Mutating a nanobody against a RelE/ParE family toxin

The target was a type II toxin-antitoxin system RelE/ParE family toxin from Candidatus Uhrbacteria.

Target sequence: MFQVFISDDAGEFVRSLPKDAREKMKDIFRALQFYPQTKHLRMKKLTGQEVFRIRVGRYRILCEIDGKMCRIDINAINDRKDVYR

Starting nanobody, numbered sequentially rather than by an antibody scheme: QVQLVESGGALVQPGGSLRLSCAASGFTVSKKNMRWYRQAPGKEREWVAGMYPKNNTTSYEDSVKGRFTISRDDARNTVYLQMNSLKPEDTAVYYCNVIIGTIYWGQGTQVTVSS

Predicted complex (target, then binder):
């Protein structure tokens, strides 16, 4: 089972969300503990990187997954309109 | 604002050692996950090592485990990769990265291991 670590930046973002969006984010973080059994999540690995993007409505989660340490690091959460490639 | 500058790459003989530096500005390295990647000619960029301050953990790709050590100097806001027992297959451009809203990469530093 994977440990999910939430960065200070991501945690601050989640605390600023409306209650329903905040609860949805917590559900996503709980589901990630069962990675790779996460087919219900809209996950995409970014090409040439060990970074995954998860789409949650208008928001995007950027996370790093280390299968050897069984850890997931939630590094950033952004509004979809504010993210550039 | 956020900037990463790698240095320390050189030509070295097999069995030699190098220390790479990743000087950071615009954020505090002790507060962020920092990772080293490398890209050999004709290959995809691959993860090498990571430093995860929240639980004071480091992690390494299998082929470098025991030979490479990631560390940091908080006073200089710099992350290091100490590379020992270097092999020709370690030849690559080495990059550090950080994720703060988006992914930031340095420009890389070339390590060449050749006799």
């Amino acid at each position: 089972m994977f440990q999910v670590f939430i960065s200070d930046d991501a945690g601050e973002f989640v605390r600023s969300l409306p209650k329903d969006a905040r609860e949805k984010m917590k559900d996503i973080f709980r589901a990630l503990q069962f990675y790779p059994q996460t087919k219900h999540l809209r996950m995409k690995k970014l090409t040439g990187q060990e970074v995954f993007r998860i789409r949650v409505g208008r928001y995007r989660i950027l996370c790093e997954i280390d299968g050897k340490m069984c850890r997931i690091d939630i590094n950033a959460i952004n509004d979809r309109k504010d993210v550039y490639r | 604002q956020v900037q990463l500058v790698e240095s320390g790459g050189a030509l070295v003989q097999p069995g030699g050692s190098l220390r790479l530096s990743c000087a950071a500005s615009g954020f505090t390295v002790s507060k962020k996950n920092m990772r080293w990647y490398r890209q050999a000619p004709g290959k995809e960029r691959e993860w090498v090592a990571g430093m995860y301050p929240k639980n004071n953990t480091t992690s390494y790709e299998d082929s470098v485990k025991g030979r490479f050590t990631i560390s940091r100097d908080d006073a200089r806001n710099t992350v290091y990769l100490q590379m020992n027992s270097l092999k020709p297959e370690d030849t690559a451009v080495y990059y550090c990265n950080v994720i703060i809203g988006t992914i930031y990469w340095g420009q890389g530093t070339q390590v060449t291991v050749s006799s």

All structures and binding changes described here were computed predictions, not experimental observations.

The first design changed the binder's serine 59 to tyrosine, in CDR2, and predicted binding worsened. Neither it nor the starting nanobody had a reliable pose on the target, so no contact could explain the decline. The start remained the current lead.

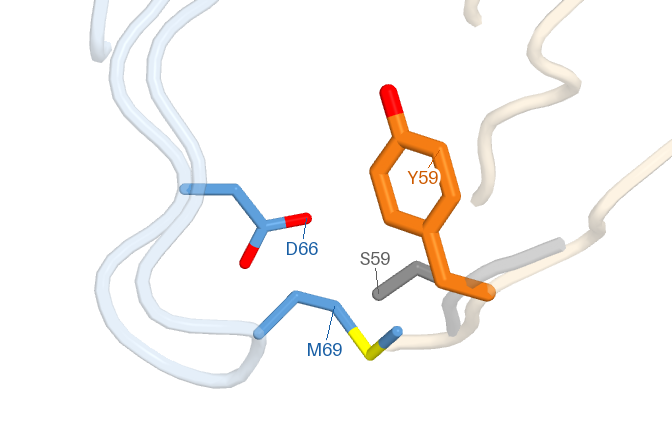
Serine 59 to tyrosine with target Asp66 and Met69, showing the old side chain in gray, the new one in orange and target residues in blue. In every panel, a dashed line is a polar contact in that particular model; the text counts only contacts that most of the models share.

Mutating asparagine 33 to threonine in CDR1, together with threonine 58 to isoleucine in CDR2, reduced predicted binding relative to the current lead. The placement stayed uncertain, and the effects of the two mutations could not be separated. Neither was kept.

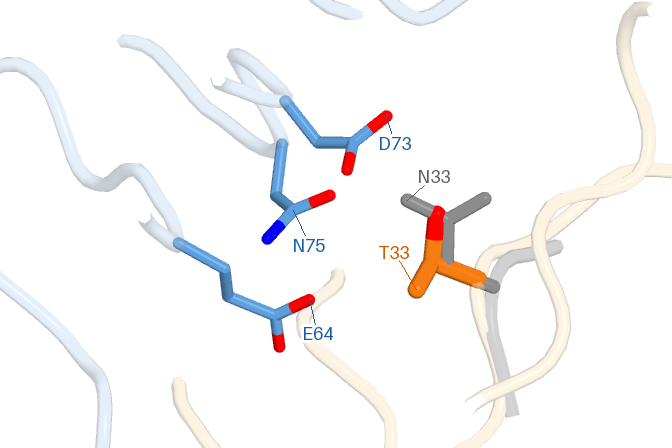
Asparagine 33 to threonine with target Glu64, Asp73 and Asn75.

Swapping in tyrosine 52 to aspartate in CDR2 and isoleucine 103 to leucine in CDR3 left a weaker predicted binder. One traded an aromatic ring for a negative charge and the other moved a hydrophobic branch, but there was no dependable complex in which to interpret either. Both were dropped.

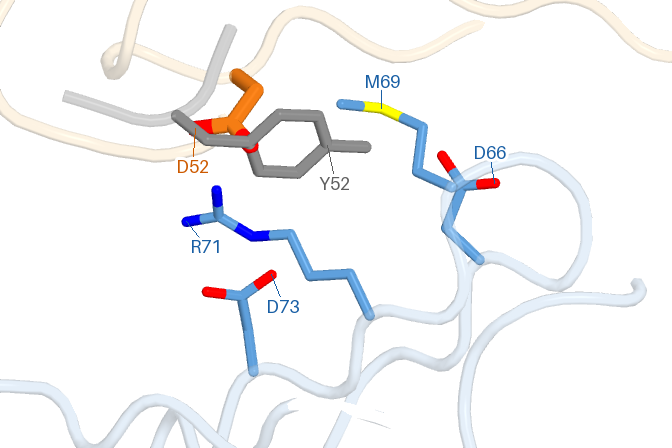
Tyrosine 52 to aspartate with target Asp66, Met69, Arg71 and Asp73.

Grafting serine 59 to aspartate and the CDR3 mutation threonine 102 to isoleucine onto the current lead loosened its modelled grip. Again no clear binding mode emerged to explain the result, and the starting sequence stood.

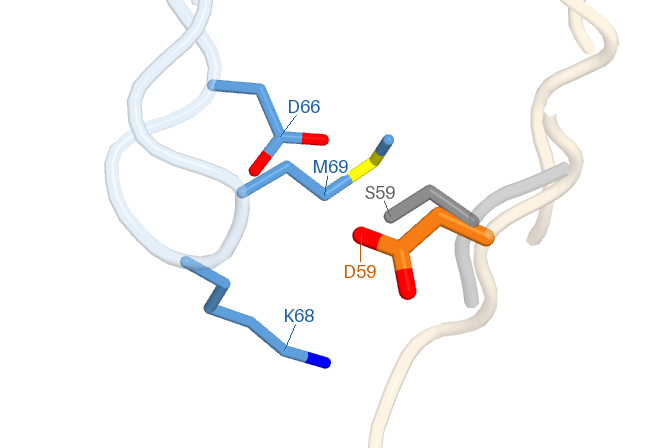
Serine 59 to aspartate with target Asp66, Lys68 and Met69.

With lysine 32 to tyrosine in CDR1, the binder was predicted to bind far better. It now adopted a well-defined pose, with its Tyr32 hydrogen bonding to the target's helical Asp9 and lying against it. Lysine might seem the natural partner for an aspartate, but tyrosine offers both a hydrogen-bond donor and a broad, rigid surface, which may have helped settle the loop. This design became the current lead.

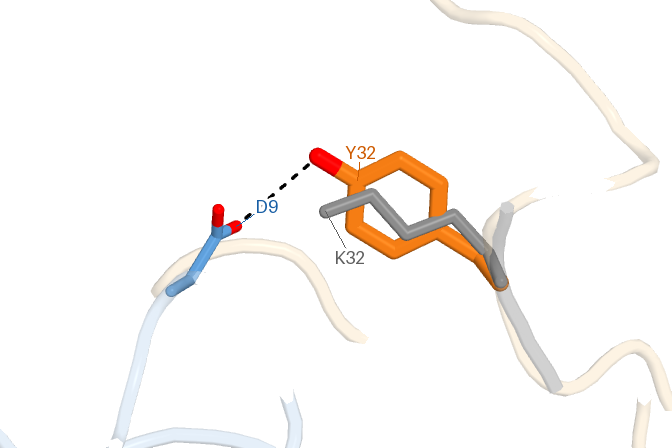
Lysine 32 to tyrosine with target Asp9.

For tyrosine 52 to glycine, computed affinity showed a large decline from the current lead. The binder's Tyr52 had rested against Arg71 on a target strand, and without it the pose became uncertain. An aromatic face suits the long side chain of arginine, and glycine presumably left that surface uncovered. The mutation was discarded.

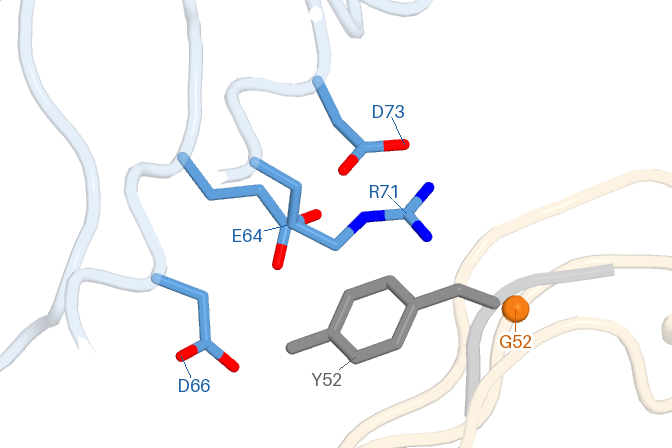
Tyrosine 52 to glycine, overlaid on the earlier design's pose, with target Glu64, Asp66, Arg71 and Asp73.

The next design combined asparagine 55 to phenylalanine with serine 59 to aspartate, both in CDR2, and predicted binding worsened sharply. In the current lead, Asn55 had packed against the target's Phe5 and hydrogen bonded to its Arg71, while Ser59 had hydrogen bonded to the target's Asp66 beside its Met69. The variant had no reliable placement. Phenylalanine cannot replace the amide's hydrogen bond, and aspartate would bring like charges together, so either could have been responsible. Neither was kept.

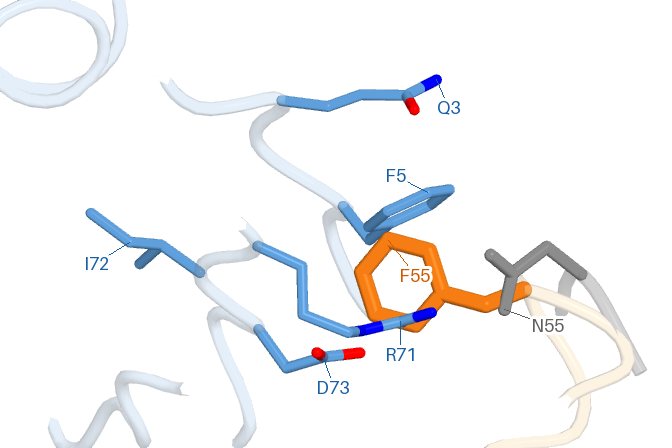
Asparagine 55 to phenylalanine, overlaid on the earlier design's pose, with target Gln3, Phe5, Arg71, Ile72 and Asp73.

Changing tyrosine 52 to leucine greatly reduced predicted binding. The contact with the target's Arg71 gave way to an unresolved pose, as it had with glycine. Hydrophobic bulk alone was apparently insufficient, suggesting that the flat ring, its hydroxyl or both mattered. Tyr52 stayed in the binder.

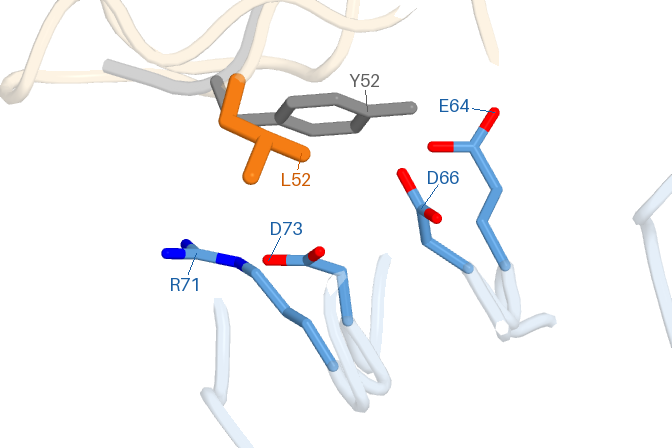
Tyrosine 52 to leucine with target Glu64, Asp66, Arg71 and Asp73.

Introducing threonine 58 to asparagine in CDR2 and glycine 101 to threonine in CDR3 gave a weaker predicted binder than the current lead. The binder's Thr58 had only grazed the target's Met69, and asparagine made no consistent contact. Thr101 preserved the backbone hydrogen bond that glycine had made to the target's Asn78. These small differences did not clearly explain the decline, and the pair was dropped.

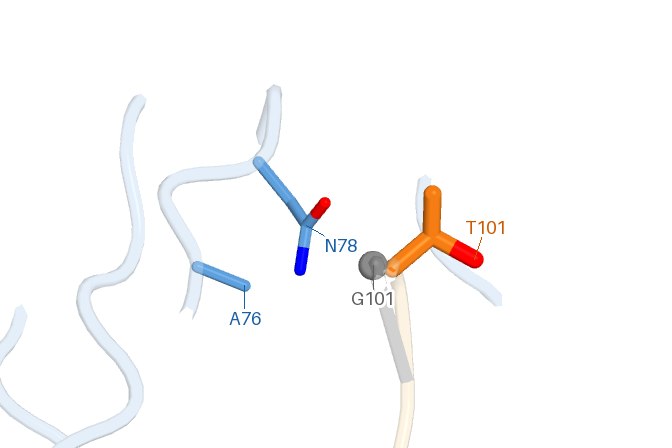
Glycine 101 to threonine with target Ala76 and Asn78.

Adding tyrosine 32 to lysine and glycine 101 to tryptophan to the current lead weakened its modelled hold on the target. Lys32 formed a salt bridge with the target's Asp9 in place of tyrosine's hydrogen bond and packing. Trp101 lay against the target's Ala76, Ile77 and Asn78 but gave up the backbone hydrogen bond.

Elsewhere, the binder's Lys54 gained contact with the target's Phe5. However, its framework residues Tyr37 and Trp47 lost their contacts with the target's Glu50, and its Ser59 lost the hydrogen bond to the target's Asp66. Attractive local contacts seemed to have come at the cost of the wider fit, though neither mutation could be singled out. Both were discarded.

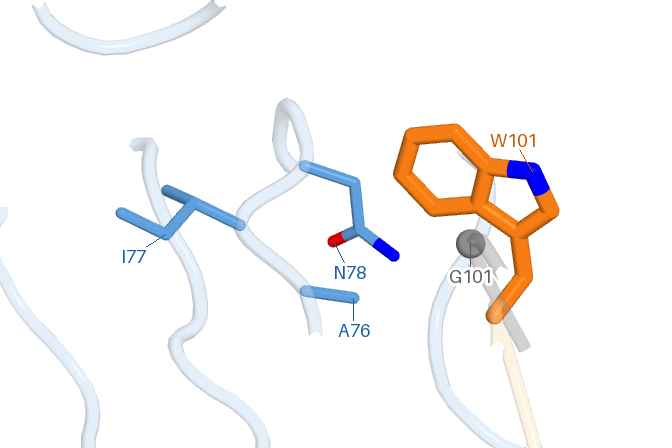
Glycine 101 to tryptophan with target Ala76, Ile77 and Asn78.

With asparagine 55 to leucine alone, the binder was expected to bind far worse. The amide had touched the target's Phe5 and hydrogen bonded to its Arg71, whereas the leucine design could not be placed with confidence. Leucine is close in size but nonpolar, so the missing hydrogen bond was a plausible cause, consistent with the earlier phenylalanine design. Asn55 was retained.

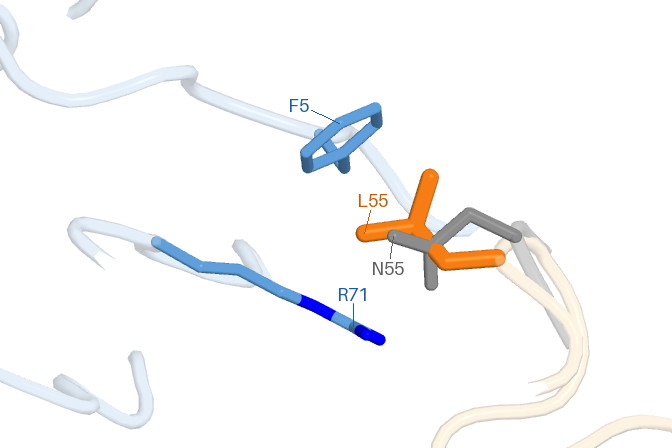
Asparagine 55 to leucine with target Phe5 and Arg71.

Serine 59 to glutamate brought a steep fall in computed affinity from the current lead. Serine had donated a hydrogen bond to the target's Asp66 and fitted against its Met69, and the variant had no settled pose. Considered alongside tyrosine and aspartate, this suggested a site suited to a small, neutral donor, where extra bulk or negative charge fitted poorly. The mutation was dropped.

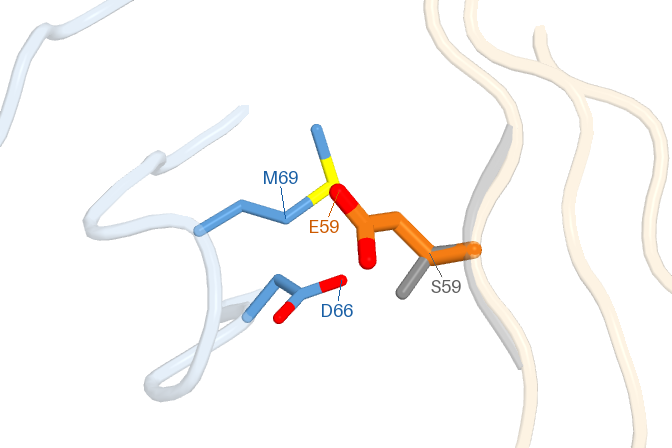
Serine 59 to glutamate, overlaid on the earlier design's pose, with target Asp66 and Met69.

On changing isoleucine 99 to phenylalanine in CDR3, predicted binding worsened greatly. The binder's Ile99 had nestled against Val51 and Asn75 on the target's strands, and the mutant lost a defined binding mode. Both side chains are hydrophobic, so the larger, rigid ring was probably the wrong shape for the space. The current lead was unchanged.

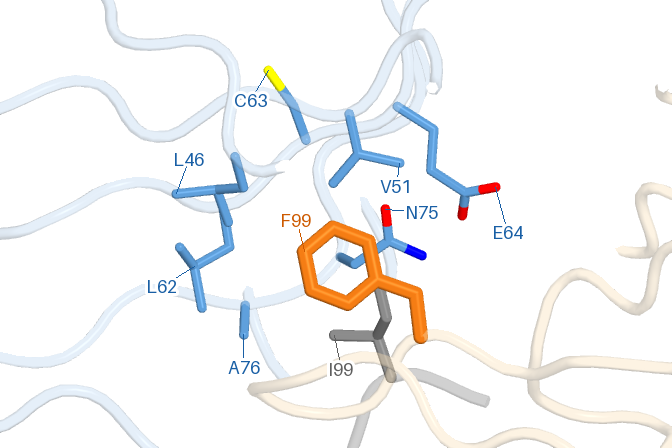
Isoleucine 99 to phenylalanine with target Leu46, Val51, Leu62, Cys63, Glu64, Asn75 and Ala76.

The arginine 35 to histidine variant, in CDR1, greatly improved predicted binding over the current lead. Arginine had formed a salt bridge with the target's Glu64 and packed against it. Histidine kept the packing and made a hydrogen bond instead. The binder's Tyr52 also gained a hydrogen bond and packing with the target's Asp66, and its framework Glu44 reached the target's Thr47. The shorter side chain may have let the surfaces seat more closely, outweighing the lost salt bridge. This design became the current lead.

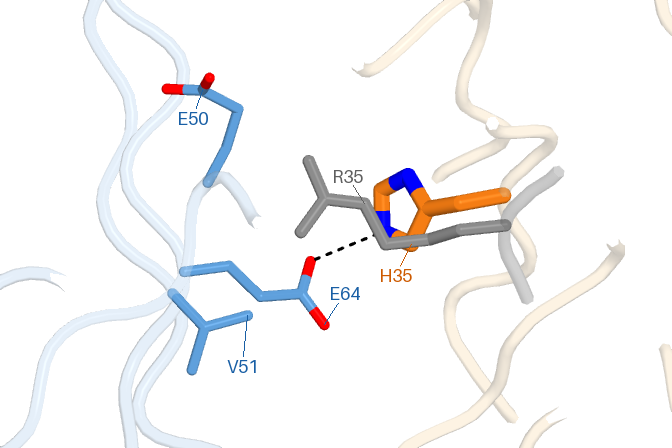
Arginine 35 to histidine with target Glu50, Val51 and Glu64.

Swapping in glycine 101 to aspartate left the binder weaker in the prediction. The backbone hydrogen bond to the target's Asn78 disappeared, and aspartate merely brushed the target's Leu62, Ala76 and Asn78. The binder's Ile99 gained contact with that leucine, but its Tyr37 lost a hydrogen bond to the target's Glu50 backbone, and its Glu44 came away from the target's Thr47 and Gly48. Every design with a side chain at position 101 had declined, so glycine's compactness or backbone freedom may have mattered. Glycine was kept.

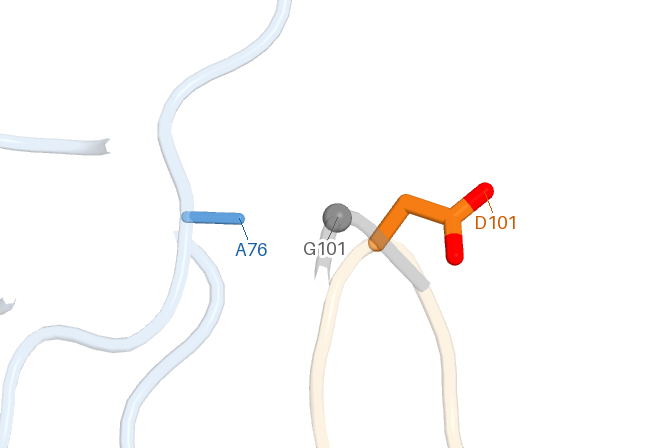
Glycine 101 to aspartate with target Ala76.

Placing tyrosine 52 to aspartate on the current lead, this time alone, greatly loosened its predicted grip. Tyrosine had been hydrogen bonding to the target's Asp66 and packing against both that residue and the target's Arg71. The variant had no trustworthy pose. Although aspartate could in principle pair with arginine, it lacked the ring and donor, like glycine and leucine, and may also have been repelled by the nearby acid. It was discarded.

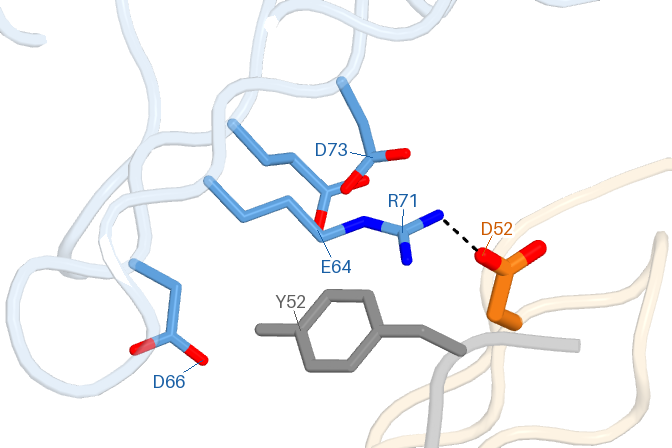
Tyrosine 52 to aspartate with target Glu64, Asp66, Arg71 and Asp73.

With isoleucine 100 to valine and threonine 102 to glutamine, both in CDR3, the binder was predicted to bind better than the current lead. Ile100 had skimmed the target's Asp9, while valine made no persistent contact. Thr102 had lacked a regular partner, while glutamine lightly touched the target's Leu62. Packing between the binder's Tyr32 and the target's Asp9 firmed up, and the binder's Glu44 lost contact with the target's Thr47. The shorter valine may have made room for the tyrosine, but these subtle shifts did not establish a cause or credit either mutation alone. Both were kept.

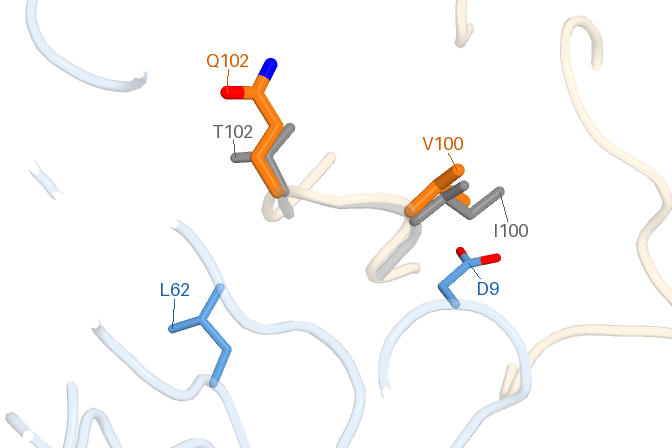
Threonine 102 to glutamine and isoleucine 100 to valine with target Asp9 and Leu62.

That design was the best overall, carrying Tyr32, His35, Val100 and Gln102. It had a confidently modelled interface and was predicted to bind far better than the start.

Final sequence: QVQLVESGGALVQPGGSLRLSCAASGFTVSKYNMHWYRQAPGKEREWVAGMYPKNNTTSYEDSVKGRFTISRDDARNTVYLQMNSLKPEDTAVYYCNVIVGQIYWGQGTQVTVSS

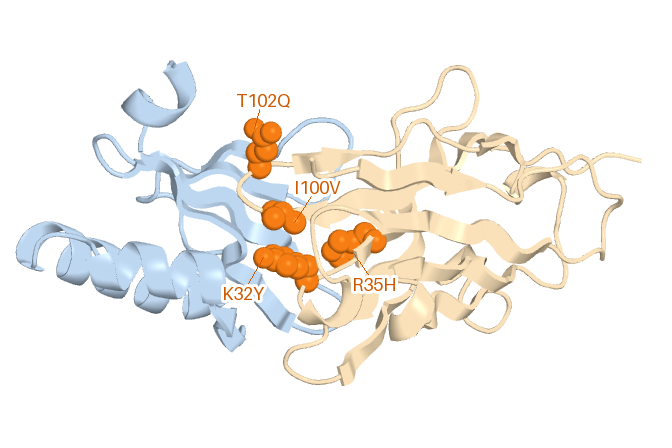
The whole final complex, with the target in pale blue, the binder in pale orange and side chains that differ from the start as orange spheres.

For this target, the predictions favored well-fitted, neutral hydrogen-bonding side chains opposite its acidic residues. The binder's Tyr32 served the target's Asp9, its His35 served Glu64, and its Tyr52 and small Ser59 served Asp66. The target's Arg71 was best met by the ring of Tyr52 and the amide of Asn55. In CDR3, the preference was for a branched aliphatic Ile99 against the target's Val51, Glu64 and Asn75, and for Gly101 bonding through its backbone to the target's Asn78.

Other modelled contacts supported this core but were not tested individually. The binder's Asn33 hydrogen bonded to the target's Glu64 and Asp73, and its Ile103 covered the target's Leu62. Salt bridges joined the binder's Lys54 to the target's Asp8 and the binder's Asp62 to the target's Lys68. Framework residues Tyr37, Glu44, Arg45, Trp47 and Trp105 lined the target's loop from Gly48 to Glu50.

The predictions disfavored losing the tyrosine at binder position 52, nonpolar replacements at 55, acidic or bulky residues at 59, phenylalanine at 99 and the side chains tried at 101. They also cautioned against choosing by charge alone, since at positions 32 and 35 the favored designs used a hydrogen-bonding ring where lysine or arginine could form a salt bridge.